A proline on a surface loop is the landmark of this site on a DsrE family protein from Pseudonocardia. Its ring offers a small nonpolar patch among aspartates and arginines, and an 83-residue minibinder is modelled against it. Every structure and binding outcome here is computed, not measured.

Target sequence: MSSDRPVRVVVQHDTIDRDAVRAVTNLLRALPGARVRLVLHGPAVLTSRADLTELDDLPPEAEVVACRTALRDRGIDPADLRPDVGTVPSGVAEVVQLQHDGWSYLRV

Starting binder: MKVELSEEEKEELERLARRLAIKAFEIERRYEEAGLEPPPFWDPEEKRKMRRYIRAIRSGRANELSPEELEEFRRLAEKVISQ

The two are predicted to dock like this:
Amino acid sequence: MSSDRPVRVVVQHDTIDRDAVRAVTNLLRALPGARVRLVLHGPAVLTSRADLTELDDLPPEAEVVACRTALRDRGIDPADLRPDVGTVPSGVAEVVQLQHDGWSYLRV
Amino acid sequence: MKVELSEEEKEELERLARRLAIKAFEIERRYEEAGLEPPPFWDPEEKRKMRRYIRAIRSGRANELSPEELEEFRRLAEKVISQ
């Protein structure tokens, strides 16, 4: 089946670990050319800090966003964020909106 | 050929890295206010390099980077900061 639109996957992750990186790596290996957006919630937004290493090995073609509510609740200053991590107003709203837009959903 | 960075030079690089993070956040918010998604600042290879450069700079290990890598860091950072 030929498809003109790449597979689009939203990955929801809420723990401080490297599991999301591992999962995204495996996903892109299995589905080359897929568009992947990692959405960090709750405690996982800590990994958006430039001084933490959990996201170092994230495939660079993957997009990553952190929930601004969670960043604010944890007092994370924009100056301390990785510049390649985006933000969204609400991580749960982002996940819902992307699914509404036809993205496949994966929770890691 | 490596040239050891002065403490002033290391501090300047660290300030540039923090300014980059702030500016990236501000650009994202500007696009969001306009109802748009920002285009990526860097292609995947540039992003991989910047992660390594920023790690070294922010951890006080800027001497691990060659003069060519430092120049590339400044150039790629300026692409964002000048927006």
């Amino acid at each position: 089946m030929s498809s003109d639109r790449p597979v689009r996957v939203v990955v929801q992750h809420d723990t401080i670990d490297r599991d999301a990186v591992r999962a995204v790596t495996n996903l892109l290996r299995a589905l080359p050319g897929a568009r992947v957006r990692l959405v960090l919630h709750g405690p996982a937004v800590l990994t958006s800090r430039a001084d933490l290493t959990e996201l170092d090995d994230l495939p660079p073609e993957a997009e990553v966003v952190a929930c601004r509510t969670a960043l604010r609740d944890r007092g994370i200053d924009p100056a301390d964020l990785r510049p390649d991590v985006g933000t969204v107003p609400s991580g749960v709203a982002e996940v819902v909106q992307l699914q509404h837009d036809g993205w496949s959903y994966l929770r890691v | 050929m490596k040239v050891e960075l002065s403490e002033e030079e290391k501090e300047e690089l660290e300030r540039l890295a923090r300014r980059l993070a702030i500016k990236a956040f501000e650009i994202e918010r500007r696009y969001e206010e306009a109802g748009l998604e920002p285009p990526p600042f860097w292609d995947p290879e540039e992003k991989r390099k910047m992660r390594r450069y920023i790690r070294a700079i922010r951890s006080g290990r800027a001497n691990e980077l060659s003069p060519e890598e430092l120049e590339e860091f400044r150039r790629l950072a300026e692409k964002v900061i000048s927006q």

Each variant edits the template, meaning the best binder so far. Edited residues always belong to the binder, and their contacts to the target.

Problem: Do F25N, R29L and R51V make a weaker binder? On helix 1, F25 rests against the target's R68, P78 and T87, and R29 lies beside the like-charged R68. On helix 2, R51 pairs with the target's D84 and hydrogen-bonds to its L58 backbone.

Solution: Yes, far weaker by prediction, with no reliable placement on the target. Losing both an aromatic ring and a salt bridge may strip support from both helices.

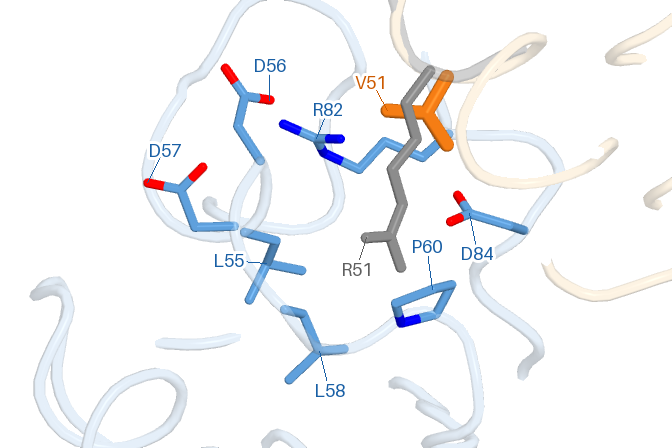
R51V overlaid on the template's pose near the target's L58, R82 and D84, with the old side chain gray, the new one orange and target residues blue. Each close-up shows one of several predicted models, with close polar atoms joined by dashes; the description keeps to bonds found in a majority of the models.

Problem: Should we worry about I22F, F25L, E28L and E37D? I22 touches the target's A79, F25 its P78, and E28 hydrogen-bonds to its T87. The binder's loop residue E37 pairs with the target's R35 and R37.

Solution: Yes, predicted binding falls sharply, and the pose is uncertain. Leucine cannot make E28's hydrogen bonds, and the shorter aspartate may struggle to reach the arginines.

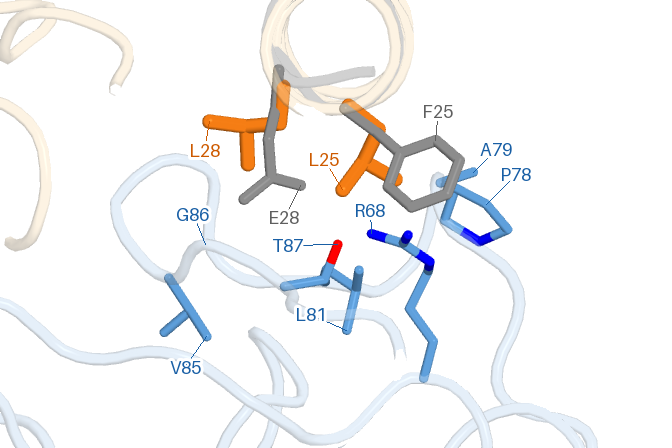
F25L and E28L overlaid on the template's pose, beside the target's R68, P78 and T87.

Problem: Do A24M, F25N and F41L enhance binding? A24 meets the target's P83, the loop residue F41 grazes it, and F25 sits between the target's R68, P78 and T87.

Solution: No, they greatly reduce predicted binding. The binder shifts: M24 keeps P83, L41 makes no lasting contact, and N25 touches P78 and A79 but leaves R68 and T87. Asparagine is probably too small to replace the ring.

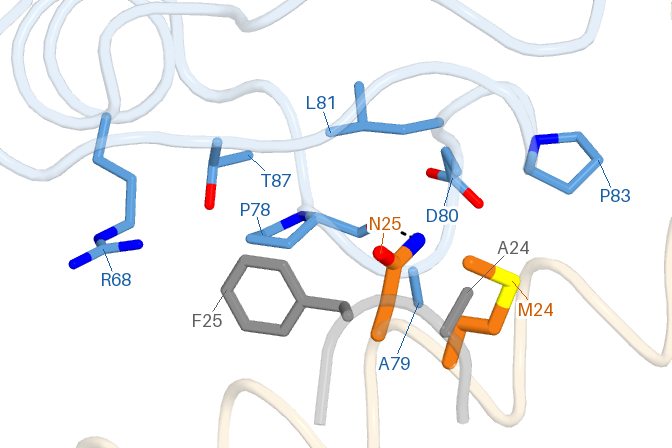
F25N and A24M near the target's P78, A79 and P83.

Problem: Do I22A, F25R and E28R improve recognition? I22 contacts the target's A79, while F25 and E28 share its T87.

Solution: No, modelled recognition worsens, and the binder adopts a different pose. A22 loses its contact, R25 pairs with the target's D80, and R28 bonds to the backbone of L81, R82 and V85. These polar links apparently cannot repay the loss of the original fit.

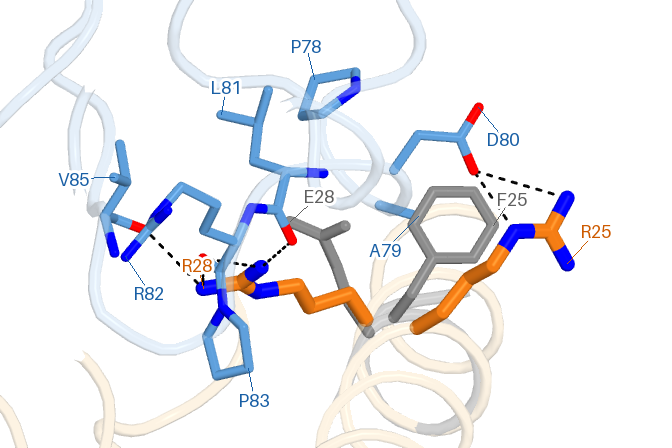
E28R and F25R near the target's D80, L81, R82 and V85, with the old binder overlaid on the new pose.

Problem: Imagine R18I, E28L, R29W and R48F together. How would affinity compare? R18 skims the target's A79, E28 bonds to T87, R29 adjoins R68, and R48 leans on P60.

Solution: Expected affinity is much lower, and no dependable pose emerges. Every edit swaps charge for a hydrophobic group, which may suit this polar surface poorly.

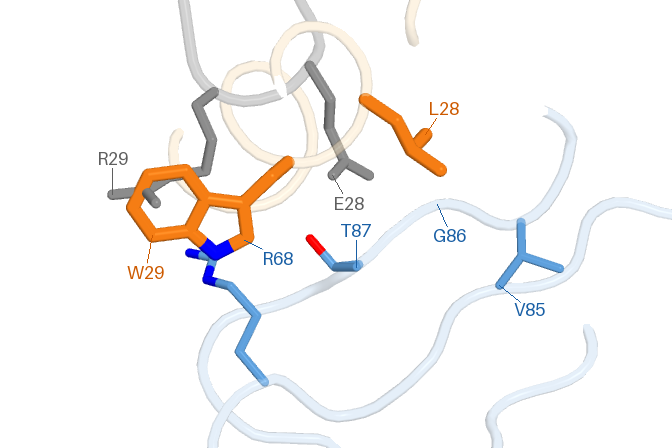
E28L and R29W overlaid on the template's pose, by the target's R68 and T87.

Problem: Suppose we introduce A21V, E28I and R48L. What happens? A21 sits against the target's A79, E28 bonds to T87, and R48 touches P60.

Solution: Predicted binding drops steeply, with no convincing docked arrangement. Isoleucine, like leucine, offers T87 no hydrogen-bonding partner, and valine may crowd A79.

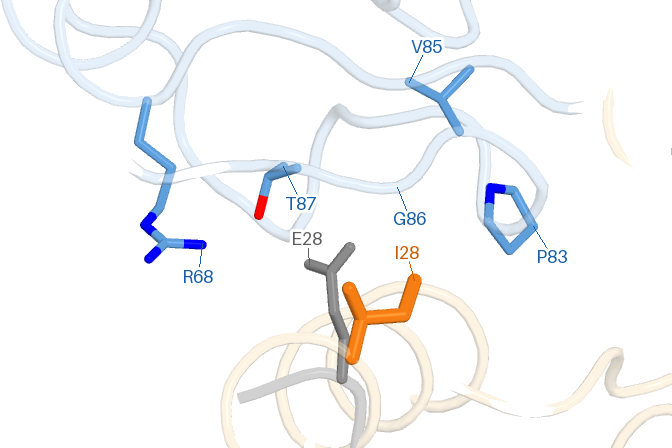
E28I overlaid on the template's pose, near the target's G86 and T87.

Problem: Would K10L, F25Y, E28N and F41G weaken the binder? K10 has no lasting target contact, F25 and E28 meet the target's T87, and F41 brushes P83.

Solution: Yes, considerably, according to a prediction that cannot settle on a pose. The contacts do not explain this, since positions 25 and 28 stay aromatic and polar. Glycine might loosen the binder's loop.

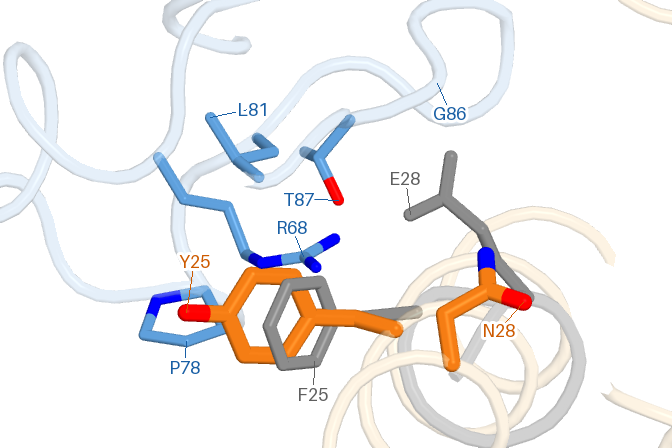
F25Y and E28N with the target's R68, P78 and T87.

Problem: Is there cause for concern in A24H, E28L, E32D and K47Y? A24 touches the target's P83, E28 bonds to T87, E32 pairs with R68, and K47 bonds to the P60 backbone.

Solution: Yes, binding is predicted to worsen greatly, and placement is unreliable. Leucine again removes the polar group at 28, while histidine and tyrosine may be awkward fits.

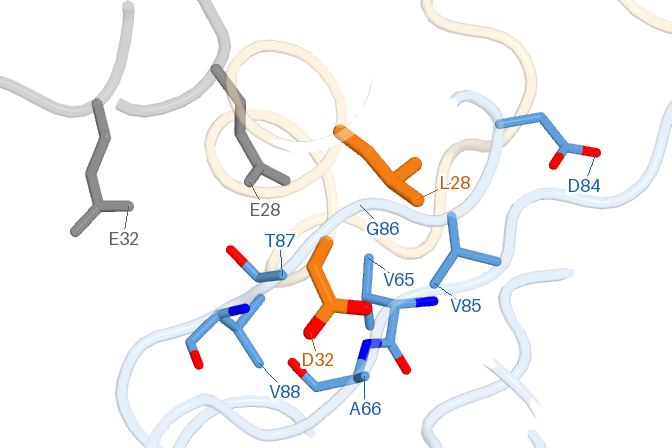
E28L and E32D overlaid on the template's pose, near the target's G86, T87 and V88.

Problem: Does the variant with F25Y, E28Q, R29I and I54T enhance binding? F25 contacts the target's R68, P78 and T87, E28 bonds to T87, R29 faces R68, and I54 rests on P83.

Solution: Yes, it enhances predicted binding and becomes the template. Y25 keeps the ring's contacts and adds the target's L81, while Q28 retains the bond to the T87 backbone. I29 and T54 only graze their partners. Better ring contact and relief of the repulsion with R68 may both help, though no edit is tested alone.

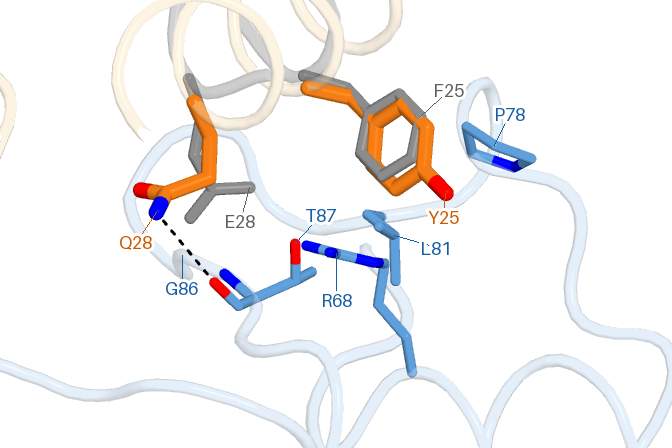
F25Y and E28Q among the target's R68, P78, L81 and T87.

Problem: Is recognition improved by K47W, R51D, T54I and R55N? K47 bonds to the target's P60 and A62 backbone, R51 pairs with D84, T54 skims P83, and R55 pairs with D56.

Solution: No, computed recognition is far worse, without a trustworthy pose. Helix 2 gives up positive charge and gains an acid near the target's aspartates, probably turning attraction into repulsion.

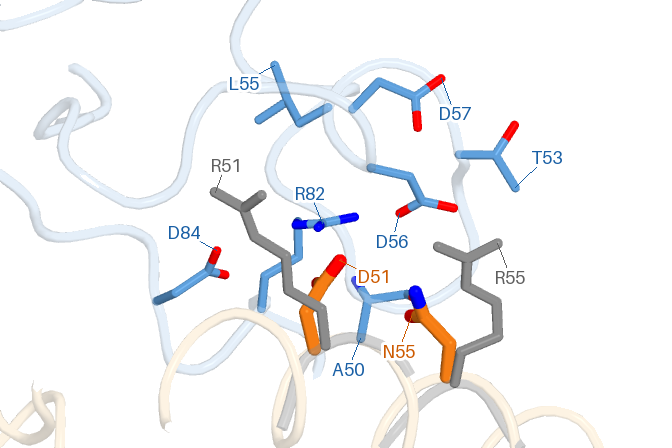
R51D and R55N overlaid on the template's pose, near the target's D56, R82 and D84.

Problem: How would affinity compare with E37S, R48Q and R55I in place? The binder's E37 pairs with the target's R35 and R37, R48 touches P60, and R55 pairs with D56.

Solution: Predicted affinity is far below the template's. Q48 still touches P60, but S37 has no stable partner and I55 only brushes the target. The lost salt bridges are the likeliest cost.

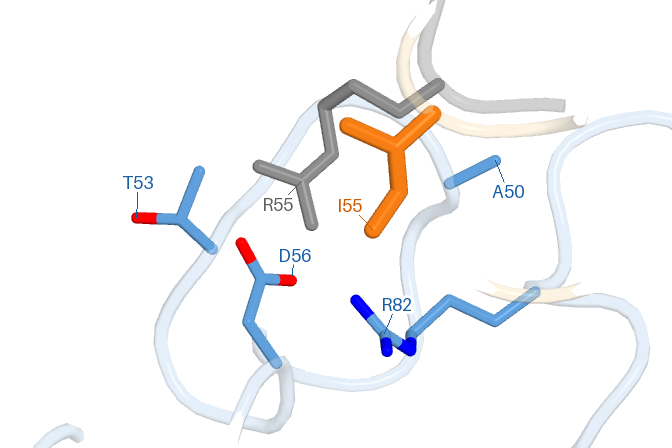
R55I beside the target's A50, T53, D56 and R82.

Problem: What happens if we introduce Y25Q, W42L and T54V? Y25 lies against the target's R68, P78, L81 and T87. The loop residue W42 rests on P83, which T54 grazes.

Solution: Modelled binding decreases sharply, and the pose shifts. Q25 hydrogen-bonds to the target's V85 and T87, and V54 meets P83 and D84, but L42 loses contact and the binder's E37 loses its salt bridges. The aromatic rings may help keep the binder in register.

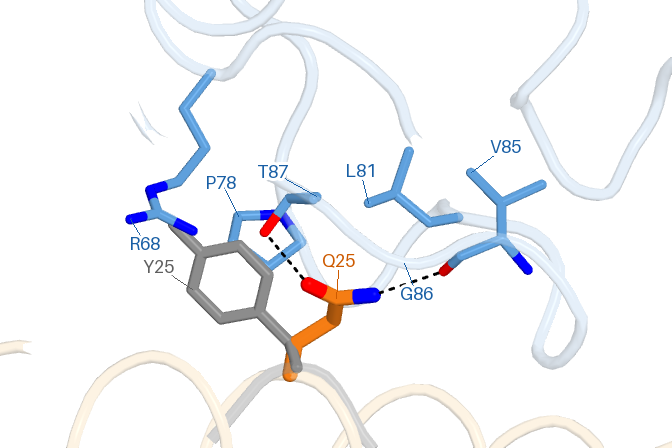
Y25Q near the target's P78, L81, V85 and T87.

Problem: Do A21K, E37K, R48H and R51H leave a weaker binder? A21 touches the target's A79, E37 pairs with R35 and R37, R48 meets P60, and R51 pairs with D84.

Solution: Yes, a much weaker one is predicted, with its position unresolved. Lysine at 37 would face like charges, and histidine, short and mostly neutral, is probably a poor substitute for R51.

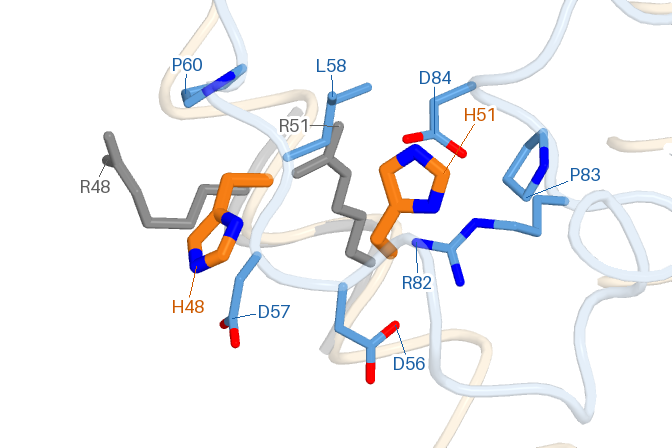
R51H and R48H overlaid on the template's pose, near the target's L58, P60 and D84.

Problem: Should I22A, Q28N and E32Y worry us? I22 touches the target's A79, Q28 bonds to the T87 backbone, and E32 pairs with R68 and contacts P89.

Solution: No, they are predicted to enhance binding, and this variant becomes the template. A22 keeps A79, N28 keeps the backbone bond and touches G86, and Y32 trades the salt bridge for contact with the target's V88. The binder's R18 also gains a salt bridge to the target's D77. Helix 1 may simply sit better. Since I22A and N28 also appear in losing variants, their company seems to matter.

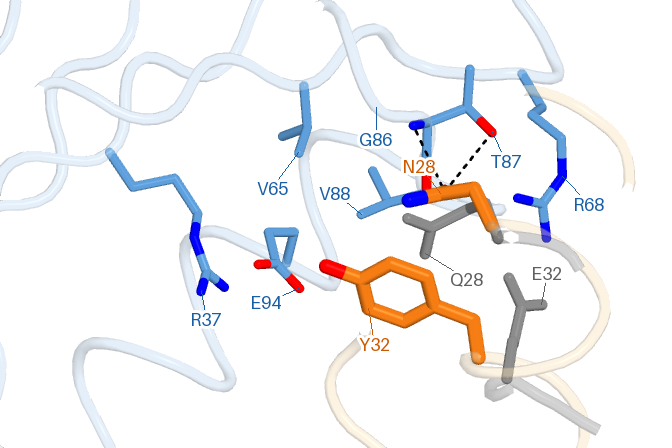
E32Y and Q28N by the target's R68, G86, T87 and V88.

Problem: Does combining N28L, I29L and R51F enhance binding? N28 bonds to the target's T87 backbone, I29 rests against R68, and R51 links to D84 and the L58 backbone.

Solution: No, it reduces predicted binding heavily. L28 touches G86 without the hydrogen bond, L29 just brushes R68, and F51 contacts only R82. Nonpolar contact seems unable to replace the missing polar links.

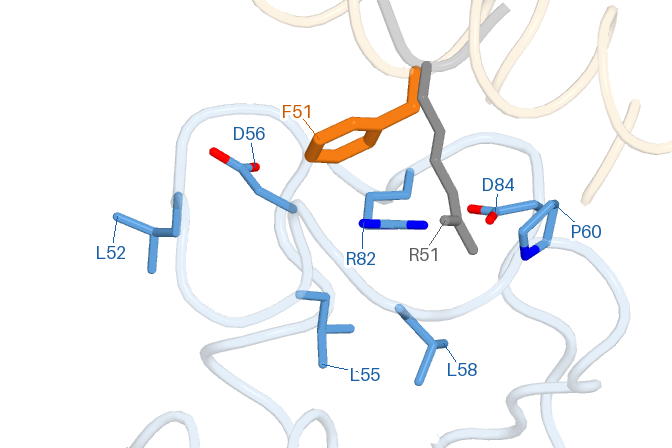
R51F near the target's L58, R82 and D84.

Problem: Do Y25R, N28E and R51W confer better recognition? Y25 contacts the target's R68, P78, L81 and T87, N28 bonds to T87, and R51 pairs with D84.

Solution: No, predicted recognition is far poorer. E28 still bonds to T87, but R25 keeps only P78 of its former partners, bonding instead to the P83 and V85 backbone. W51 spreads over the target's L55, D56, R82 and D84 with no salt bridge. The changes at 25 and 51 are the likelier causes.

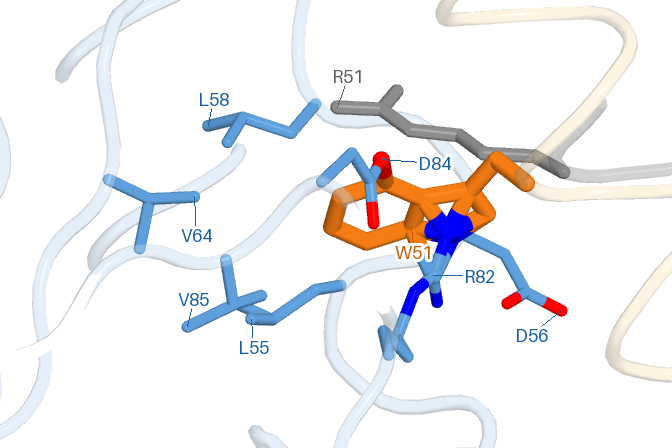
R51W against the target's L55, D56, R82 and D84.

The best design overall carries I22A, F25Y, E28N, R29I, E32Y and I54T. It has a confidently modelled interface and is predicted to bind better than the start.

Final binder: MKVELSEEEKEELERLARRLAAKAYEINIRYYEAGLEPPPFWDPEEKRKMRRYTRAIRSGRANELSPEELEEFRRLAEKVISQ

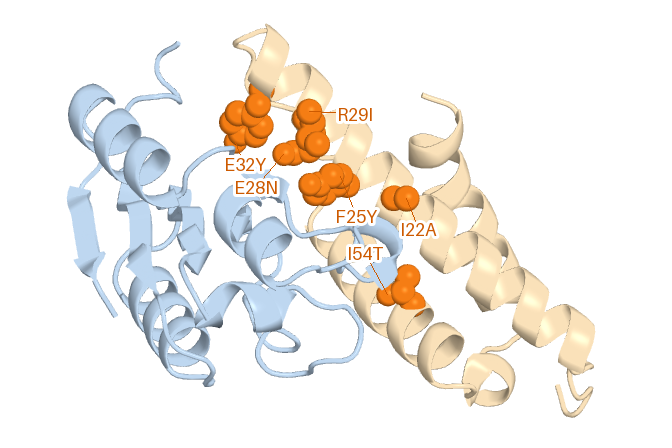
The final complex, with the target pale blue, the binder pale orange and side chains that differ from the start as orange spheres.

Because the edits come in groups, the lessons for single positions are inferences. On helix 1, the predictions favor an aromatic ring at 25 against the target's R68, P78, L81 and T87, and a polar side chain at 28 that hydrogen-bonds to the T87 backbone. The best design also has alanines at 21 and 22 against the target's A79, an uncharged residue at 29 beside R68, and tyrosine at 32 on V88.

Elsewhere, the predictions favor keeping the binder's E37 opposite the target's R35 and R37, and W42 on the landmark P83. On helix 2, they favor K47 and R48 by the target's P60, R51 paired with D84, and R55 paired with D56. Avoid losing the ring at 25, putting a hydrophobic residue or arginine at 28, or replacing R51: every variant that does so is predicted to bind worse.